# Recognition of a Planctomycetota PqqD family protein by a minibinder

The target is a PqqD family protein from Planctomycetota.

Target sequence: MSNKQCAFVKRGKNTCRNPAIEGFDFCKSHIDQIDSVLRYKVPDHVRLESSSNELGFIFDANLGHVYYLNTPGTYIFSLMKENKPLPEIVRMVSKRYRVDSTKVLSDFRDFYNNLVDLGLIAKHEAS

Starting binder sequence: MRLDYKKKPKENADYDDIKSIYENLIKIYKENGKDDKAEKLEKILEEIKKDKGSTNFEKYFDKMLKIIQ

The two are predicted to dock like this:
Amino acid sequence: MSNKQCAFVKRGKNTCRNPAIEGFDFCKSHIDQIDSVLRYKVPDHVRLESSSNELGFIFDANLGHVYYLNTPGTYIFSLMKENKPLPEIVRMVSKRYRVDSTKVLSDFRDFYNNLVDLGLIAKHEAS
Amino acid sequence: MRLDYKKKPKENADYDDIKSIYENLIKIYKENGKDDKAEKLEKILEEIKKDKGSTNFEKYFDKMLKIIQ
Repeated sequence: MSNKQCAFVKRGKNTCRNPAIEGFDFCKSHIDQIDSVLRYKVPDHVRLESSSNELGFIFDANLGHVYYLNTPGTYIFSLMKENKPLPEIVRMVSKRYRVDSTKVLSDFRDFYNNLVDLGLIAKHEAS
Repeated sequence: MRLDYKKKPKENADYDDIKSIYENLIKIYKENGKDDKAEKLEKILEEIKKDKGSTNFEKYFDKMLKIIQ
């Protein structure tokens, strides 16, 4: 658990006193607020080719780069391409791999940041 | 849980890299029932094997990406 207070805001007011999950601005009760902060889009030129269980490749058609993914990365990226809400991604991944949801959130945030840095996802600006 | 990736830029790929990518992608397409794409890639893979002595394999990445579309 982080020492930070949960940043949940309703109608412009911070109403949550719970500690935030480490690496995030929200507590477990407001995990859906993490979804609004980690907005993204997988560009059309970024393709995922995978089998159902083991092989996953991301192709960047603009740069001609190939990225090999391990099995959990392939699963998470497929859910991102389907635009699954972050709380649903966390729940599905936690169940599938029997990993605590706080750890899944931390791993997802790291993966998200790497994907942004590589140009494989675009941060979706609020408008 | 570990989320890992390995980047392979087309301009730095050697024969073993492009051959491995083609072989894995063919396997994926066959497993997903996309036999037409797998067959197109198999034909290009035979070209790649004949071009093993090349110092540049970027054109085969470009051909692969057209098939993926």

All structures and binding outcomes here are computed predictions, not assay measurements.

## The helical contacts

The first mutant changes N to D at position 24 and E to G at position 31, both in the binder's first helix. It is predicted to bind about as well as the starting design, which remains the baseline. N24 rests against the target's F57, whereas D24 hydrogen-bonds to the target's Y68, and glycine gives up only a marginal contact with the target's S51. The gains and losses may simply balance.

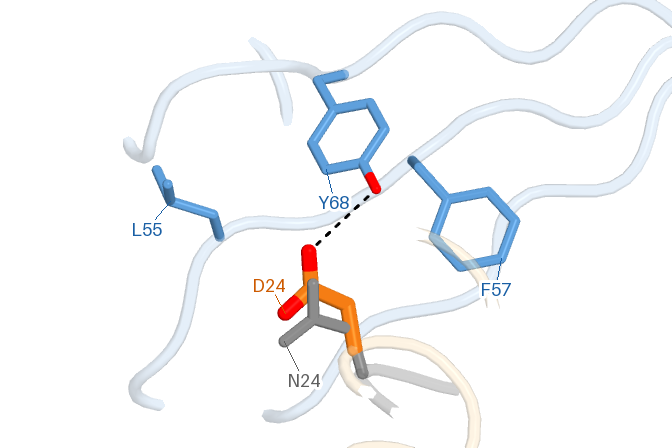
N to D at position 24 near the target's L55, F57 and Y68, with the old side chain gray, the new one orange and target residues blue. Dashes in these pictures mark polar contacts in a single prediction; the text counts only contacts that most of the models share.

The next mutant changes F to K at position 61 and I to L at position 68, in the third helix. In the modelled complex, it binds less favorably than the baseline. Lysine loses the phenyl ring's contact with the target's V66. Leucine keeps the target's F59, reaches F57 and makes a backbone hydrogen bond to R47, but leaves E49. Replacing a nonpolar contact with a charge is a plausible cost, though either mutation could be responsible.

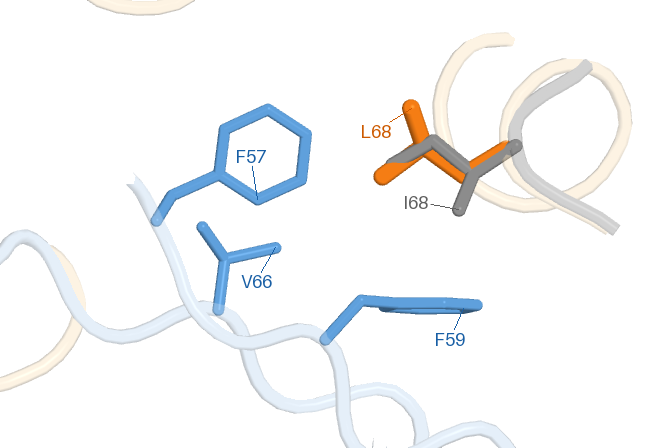
I to L at position 68 with the target's F57, F59 and V66, the old binder laid onto the new pose.

## The N-terminal loop and strand

With D to I at position 4, the target is predicted to be engaged far worse than by the baseline. D4, in the binder's opening loop, lies against the target's N70 and hydrogen-bonds to it through the backbone. The mutant has no reliable pose, so its contacts cannot explain the loss.

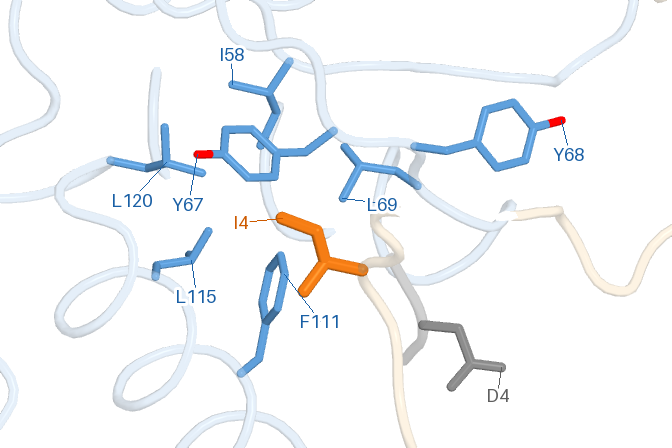
D to I at position 4, with target residues including Y67, L69 and F111.

The mutant with K to I at position 7 and N to I at position 32 looks like a large step backward in the prediction. K7, on the binder's strand, lies against the target's H65 and Y67, while N32 hydrogen-bonds to the backbone of the target's S50. Isoleucine has no side-chain group for such a bond, but no dependable pose emerges, and the two effects cannot be separated.

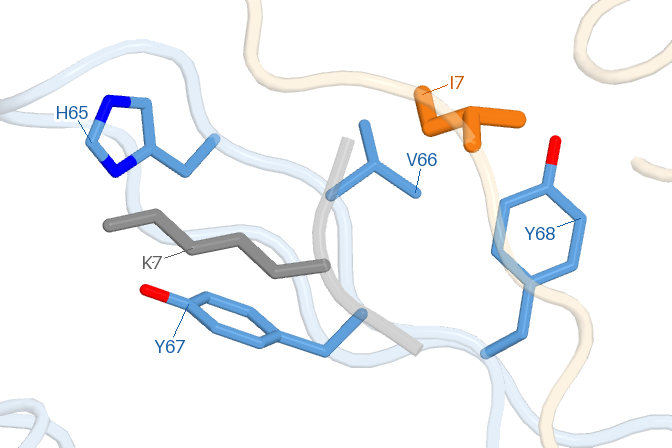
K to I at position 7 beside the target's H65 to Y68, the mutant laid onto the earlier design's pose.

If the binder acquires L to F at position 3, the complex is expected to be much less stable. L3 nestles among the target's P72, I76, D107 and F111, a largely nonpolar pocket between helices. Again the mutant cannot be placed with confidence, so whether the ring itself fits is unresolved.

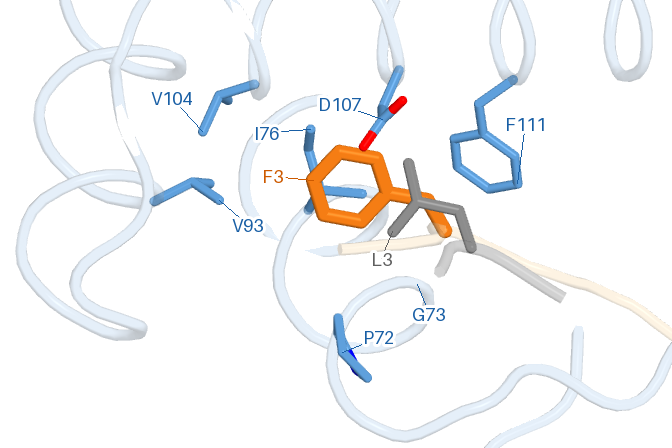
L to F at position 3, with target residues including P72, I76, D107 and F111.

The predicted verdict on P to S at position 9 is much better, and this mutant becomes the baseline. Proline, at the end of the binder's strand, lies against the target's H65; serine only grazes G64 and H65. Meanwhile the binder's F61 gains both of those residues, and its I21 shifts from the target's V66 to F59. Removing the rigid proline ring probably lets the strand and helices settle more comfortably.

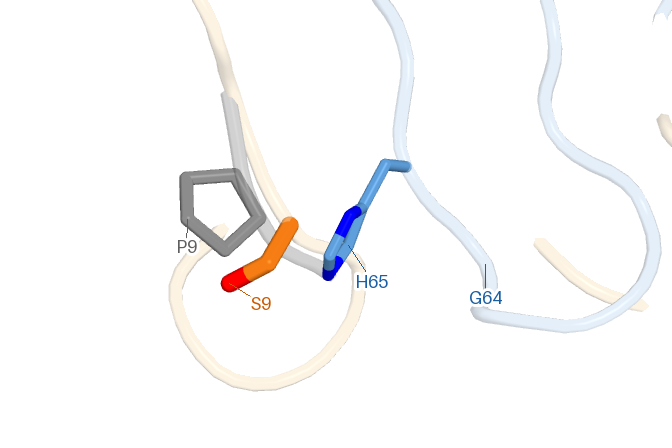
P to S at position 9, next to the target's G64 and H65.

Against this new baseline, the mutant with Y to I at position 5 and S to I at position 9 is predicted to bind far more weakly. I5 keeps the tyrosine's contacts with the target's Y67 and L118 but exchanges N114 for L69. I9 presses on the target's H65, and the binder's K10 and F61 lose their backbone pairing and packing, respectively, with G64. Bulk at position 9 may crowd this end of the strand, although the missing aromatic ring could also matter.

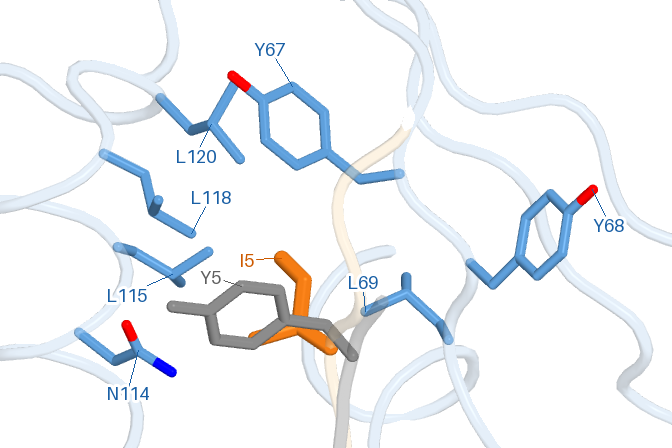
Y to I at position 5, with target residues including Y67, L69, N114 and L118.

## Along the target's sheet

In the computed complex, the mutant with Y to K at position 29 binds about as favorably as the baseline and is not kept. This tyrosine in the first helix lies against the target's E49 and hydrogen-bonds to it; lysine forms a salt bridge instead. Either polar partner seems to satisfy the carboxylate.

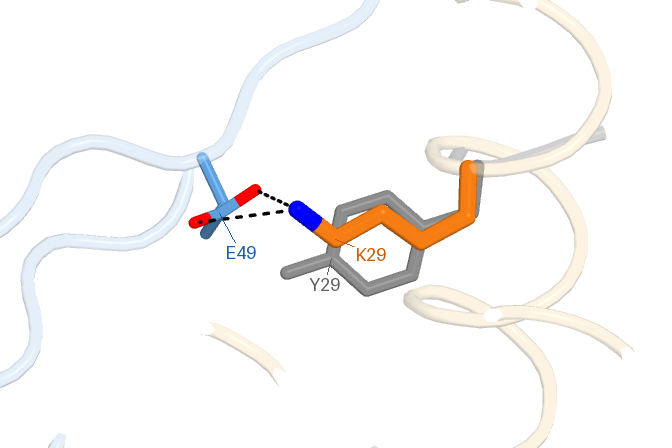
Y to K at position 29, beside the target's E49.

With F to Y at position 61, predicted engagement of the target is far worse. Phenylalanine covers the target's G64, H65 and V66, but tyrosine retains only V66, and the binder's I21 slips off the target's F59. A hydroxyl is costly to bury without a partner. Together with the earlier lysine, this suggests that the site prefers a wholly nonpolar side chain.

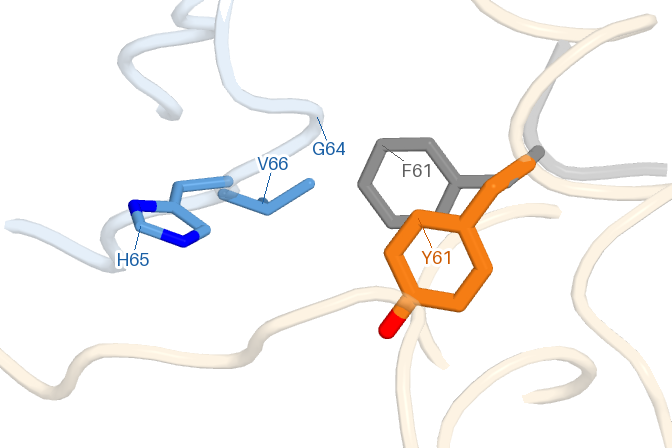
F to Y at position 61, with the target's G64, H65 and V66.

The mutant with R to L at position 2 and L to R at position 65 looks like a predicted setback. Position 2 keeps its backbone hydrogen bond to the target's N70. In the third helix, R65 keeps the leucine's contacts with the target's F59 and A61 and adds a hydrogen bond to the A61 backbone. However, the binder's I21 and L25 leave F59, and its N24 leaves the target's F57. Arginine may disturb this nonpolar cluster, though neither mutation is tested alone.

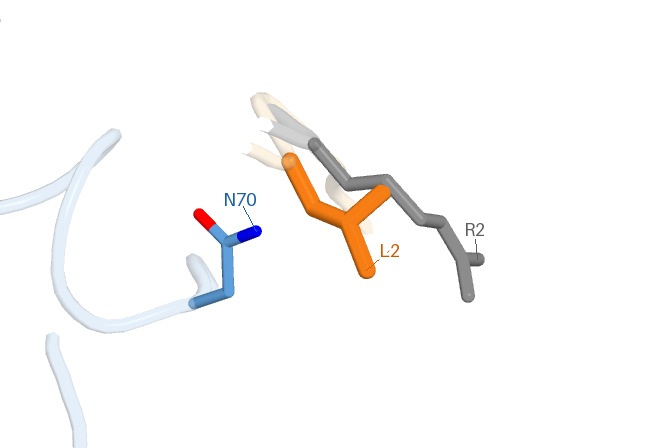
R to L at position 2, near the target's N70.

Given L to V at position 25, the complex is expected to be less stable. Leucine reaches from the first helix to the target's E49 and F59, whereas valine touches only F59. The shorter side chain probably underfills the space, and it is also less suited to a helix.

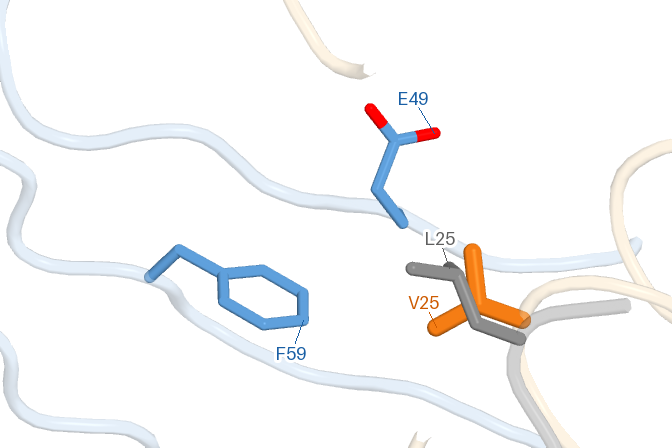
L to V at position 25, with the target's E49 and F59.

## The strand and the chain ends

In a word, the prediction for K to Y at position 7 is worse. Both side chains lie against the target's H65 and Y67, so the ring finds no new partner. The contacts offer no clear reason for the decline.

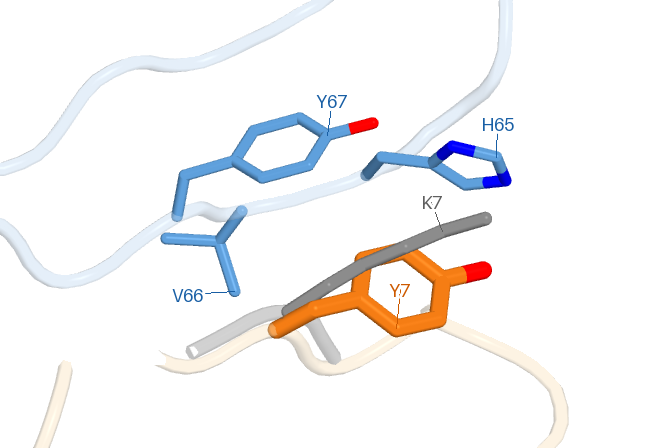
K to Y at position 7, beside the target's H65, V66 and Y67.

Compared with the baseline, the mutant with I to P at position 68 is predicted to bind more weakly. Isoleucine touches the target's R47, E49 and F59, while proline holds none of them. The binder's L65 and Q69 pick up contacts with R47, but these apparently do not replace the lost packing. Proline may also distort the end of the helix.

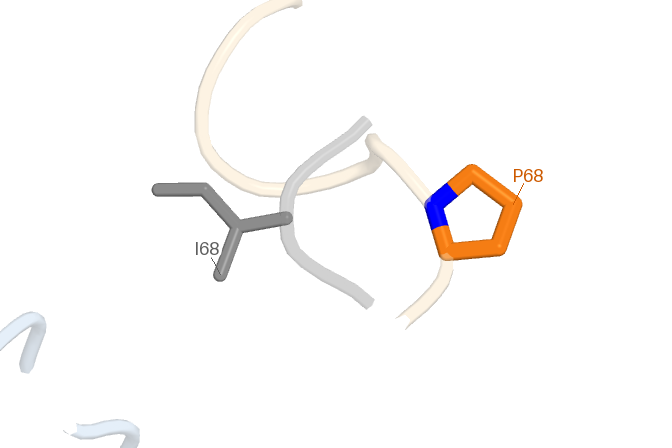
I to P at position 68, with the old binder laid onto the new pose and no target residue close enough to draw.

L to F at position 3 returns, now in a binder carrying S9. In the model, this mutant binds more favorably than the baseline and replaces it. The ring keeps the leucine's contacts with the target's P72, I76, D107 and F111 and adds G73, V93 and F108, suggesting a better-filled pocket. The same mutation fared badly alongside P9, so its value seems to depend on how the rest of the strand is seated.

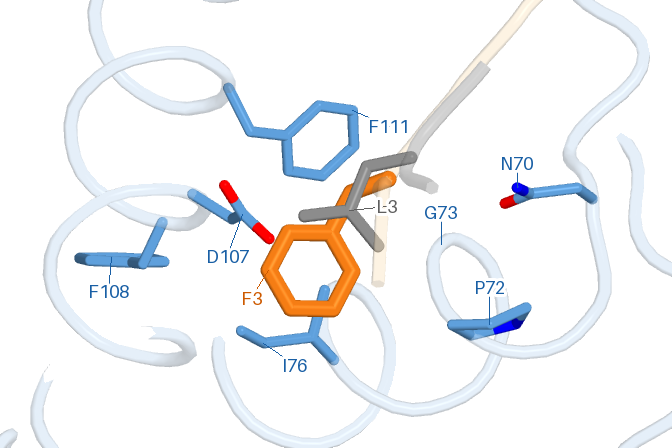
L to F at position 3, among target residues including P72, G73, I76, F108 and F111.

## The edges of the interface

With D to E at position 17 and N to K at position 32, both in the first helix, the target is predicted to be engaged less well. Either acid at position 17 only brushes the target's Y68. K32 exchanges the hydrogen bond to the target's S50 backbone for a salt bridge with E49. That trade may be unprofitable, but the contacts do not show which mutation is costly.

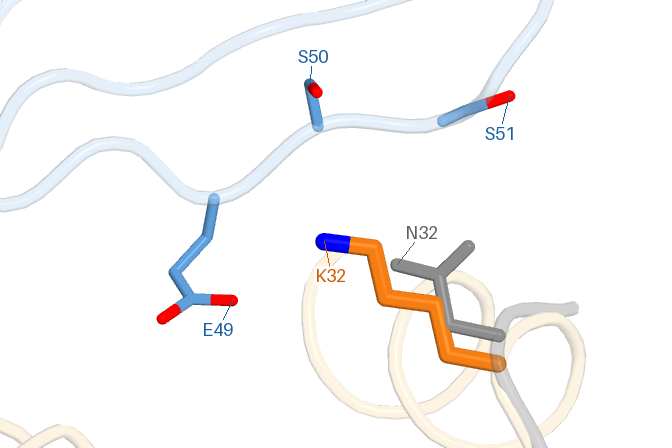
N to K at position 32, with the target's E49, S50 and S51.

The mutant with D to I at position 4 and S to A at position 54 looks like an improvement in the prediction, and it becomes the baseline. I4 turns toward the target's Y67 and F111, aromatic partners well suited to a nonpolar side chain. Backbone pairing with the target's N70 passes from D4 to the binder's F3, and the binder's Y5 now pairs with the target's Y68.

Position 54 lies in a loop and has no lasting target contact either way. The rearrangement around I4 is therefore the likelier cause, though it is not isolated. This isoleucine fared badly in the starting design, which again points to context.

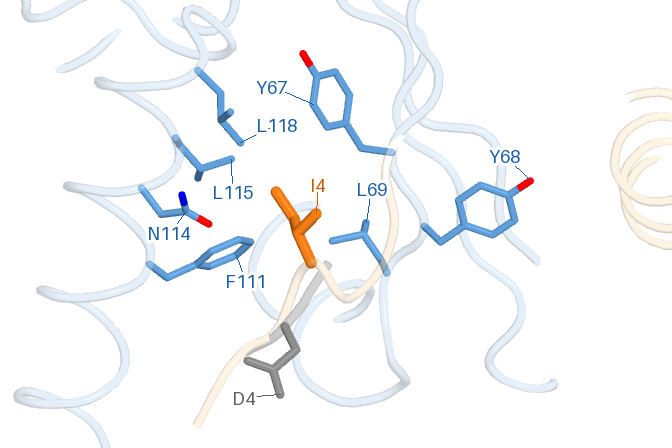
D to I at position 4, with target residues including Y67, L69 and F111.

If this baseline acquires N to K at position 32 alone, the complex is expected to be about as stable as before, and the mutation is not kept. This time lysine preserves the hydrogen bond to the target's S50 backbone, so either donor appears adequate. That casts some suspicion on E17 in the earlier pair, but the baseline and the lysine's partner both differ.

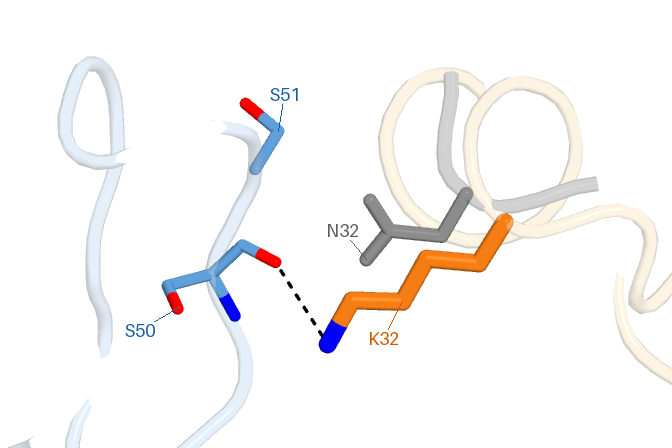
N to K at position 32, near the target's S50 and S51.

The predicted effect of K to V at position 7 is best called neutral, and the baseline stands. Valine keeps the contact with the target's Y67 and gives up H65. Neither the positive charge nor the H65 contact seems essential here.

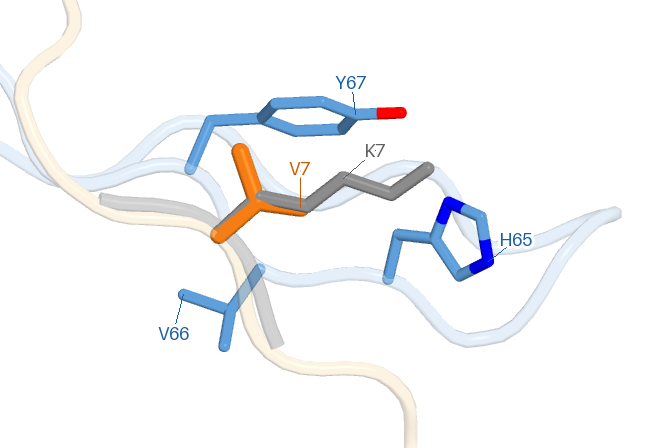
K to V at position 7, beside the target's H65, V66 and Y67.

## What the target favors

The best design carries P to S at position 9, L to F at position 3, D to I at position 4 and S to A at position 54. It has a confidently modelled interface and is predicted to bind far better than the starting design.

Final binder sequence: MRFIYKKKSKENADYDDIKSIYENLIKIYKENGKDDKAEKLEKILEEIKKDKGATNFEKYFDKMLKIIQ

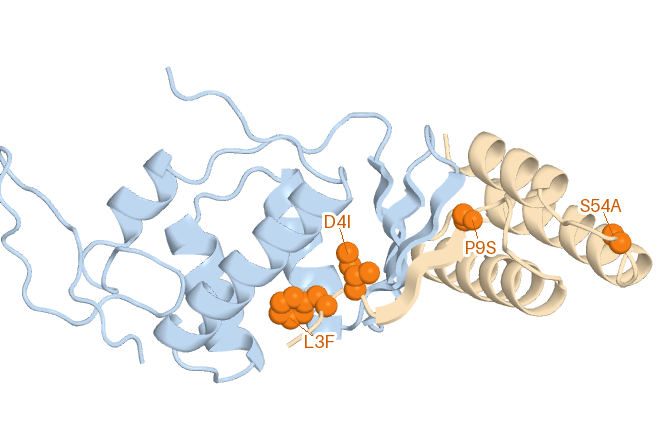
The whole final complex, with the target pale blue, the binder pale orange and the side chains that differ from the start as orange spheres.

The predictions favor a binder that extends the target's sheet, pairing the backbones of binder positions 3, 5, 6, 8 and 10 with the target's N70, Y68, V66 and G64. Small, polar serine does best among the residues tried at position 9. With it in place, phenylalanine at position 3 suits the pocket around the target's P72, I76 and F111, and isoleucine at position 4 then appears to suit Y67 and F111. Position 7 accepts lysine or valine.

The helices supply a second, mostly nonpolar surface. The binder's I21, L25, M64, L65 and I68 surround the target's F59, its I28 covers L55 and F57, and its F61 covers G64 to V66. At the rim, hydrogen-bond donors serve: tyrosine or lysine at position 29 for the target's E49, and asparagine or lysine at position 32 for the S50 backbone.

The predictions disfavor proline at positions 9 and 68, tyrosine at positions 7 and 61, and valine at position 25. Paired mutations also argue, less firmly, against charges at positions 61 and 65 and against isoleucine at positions 5 and 9.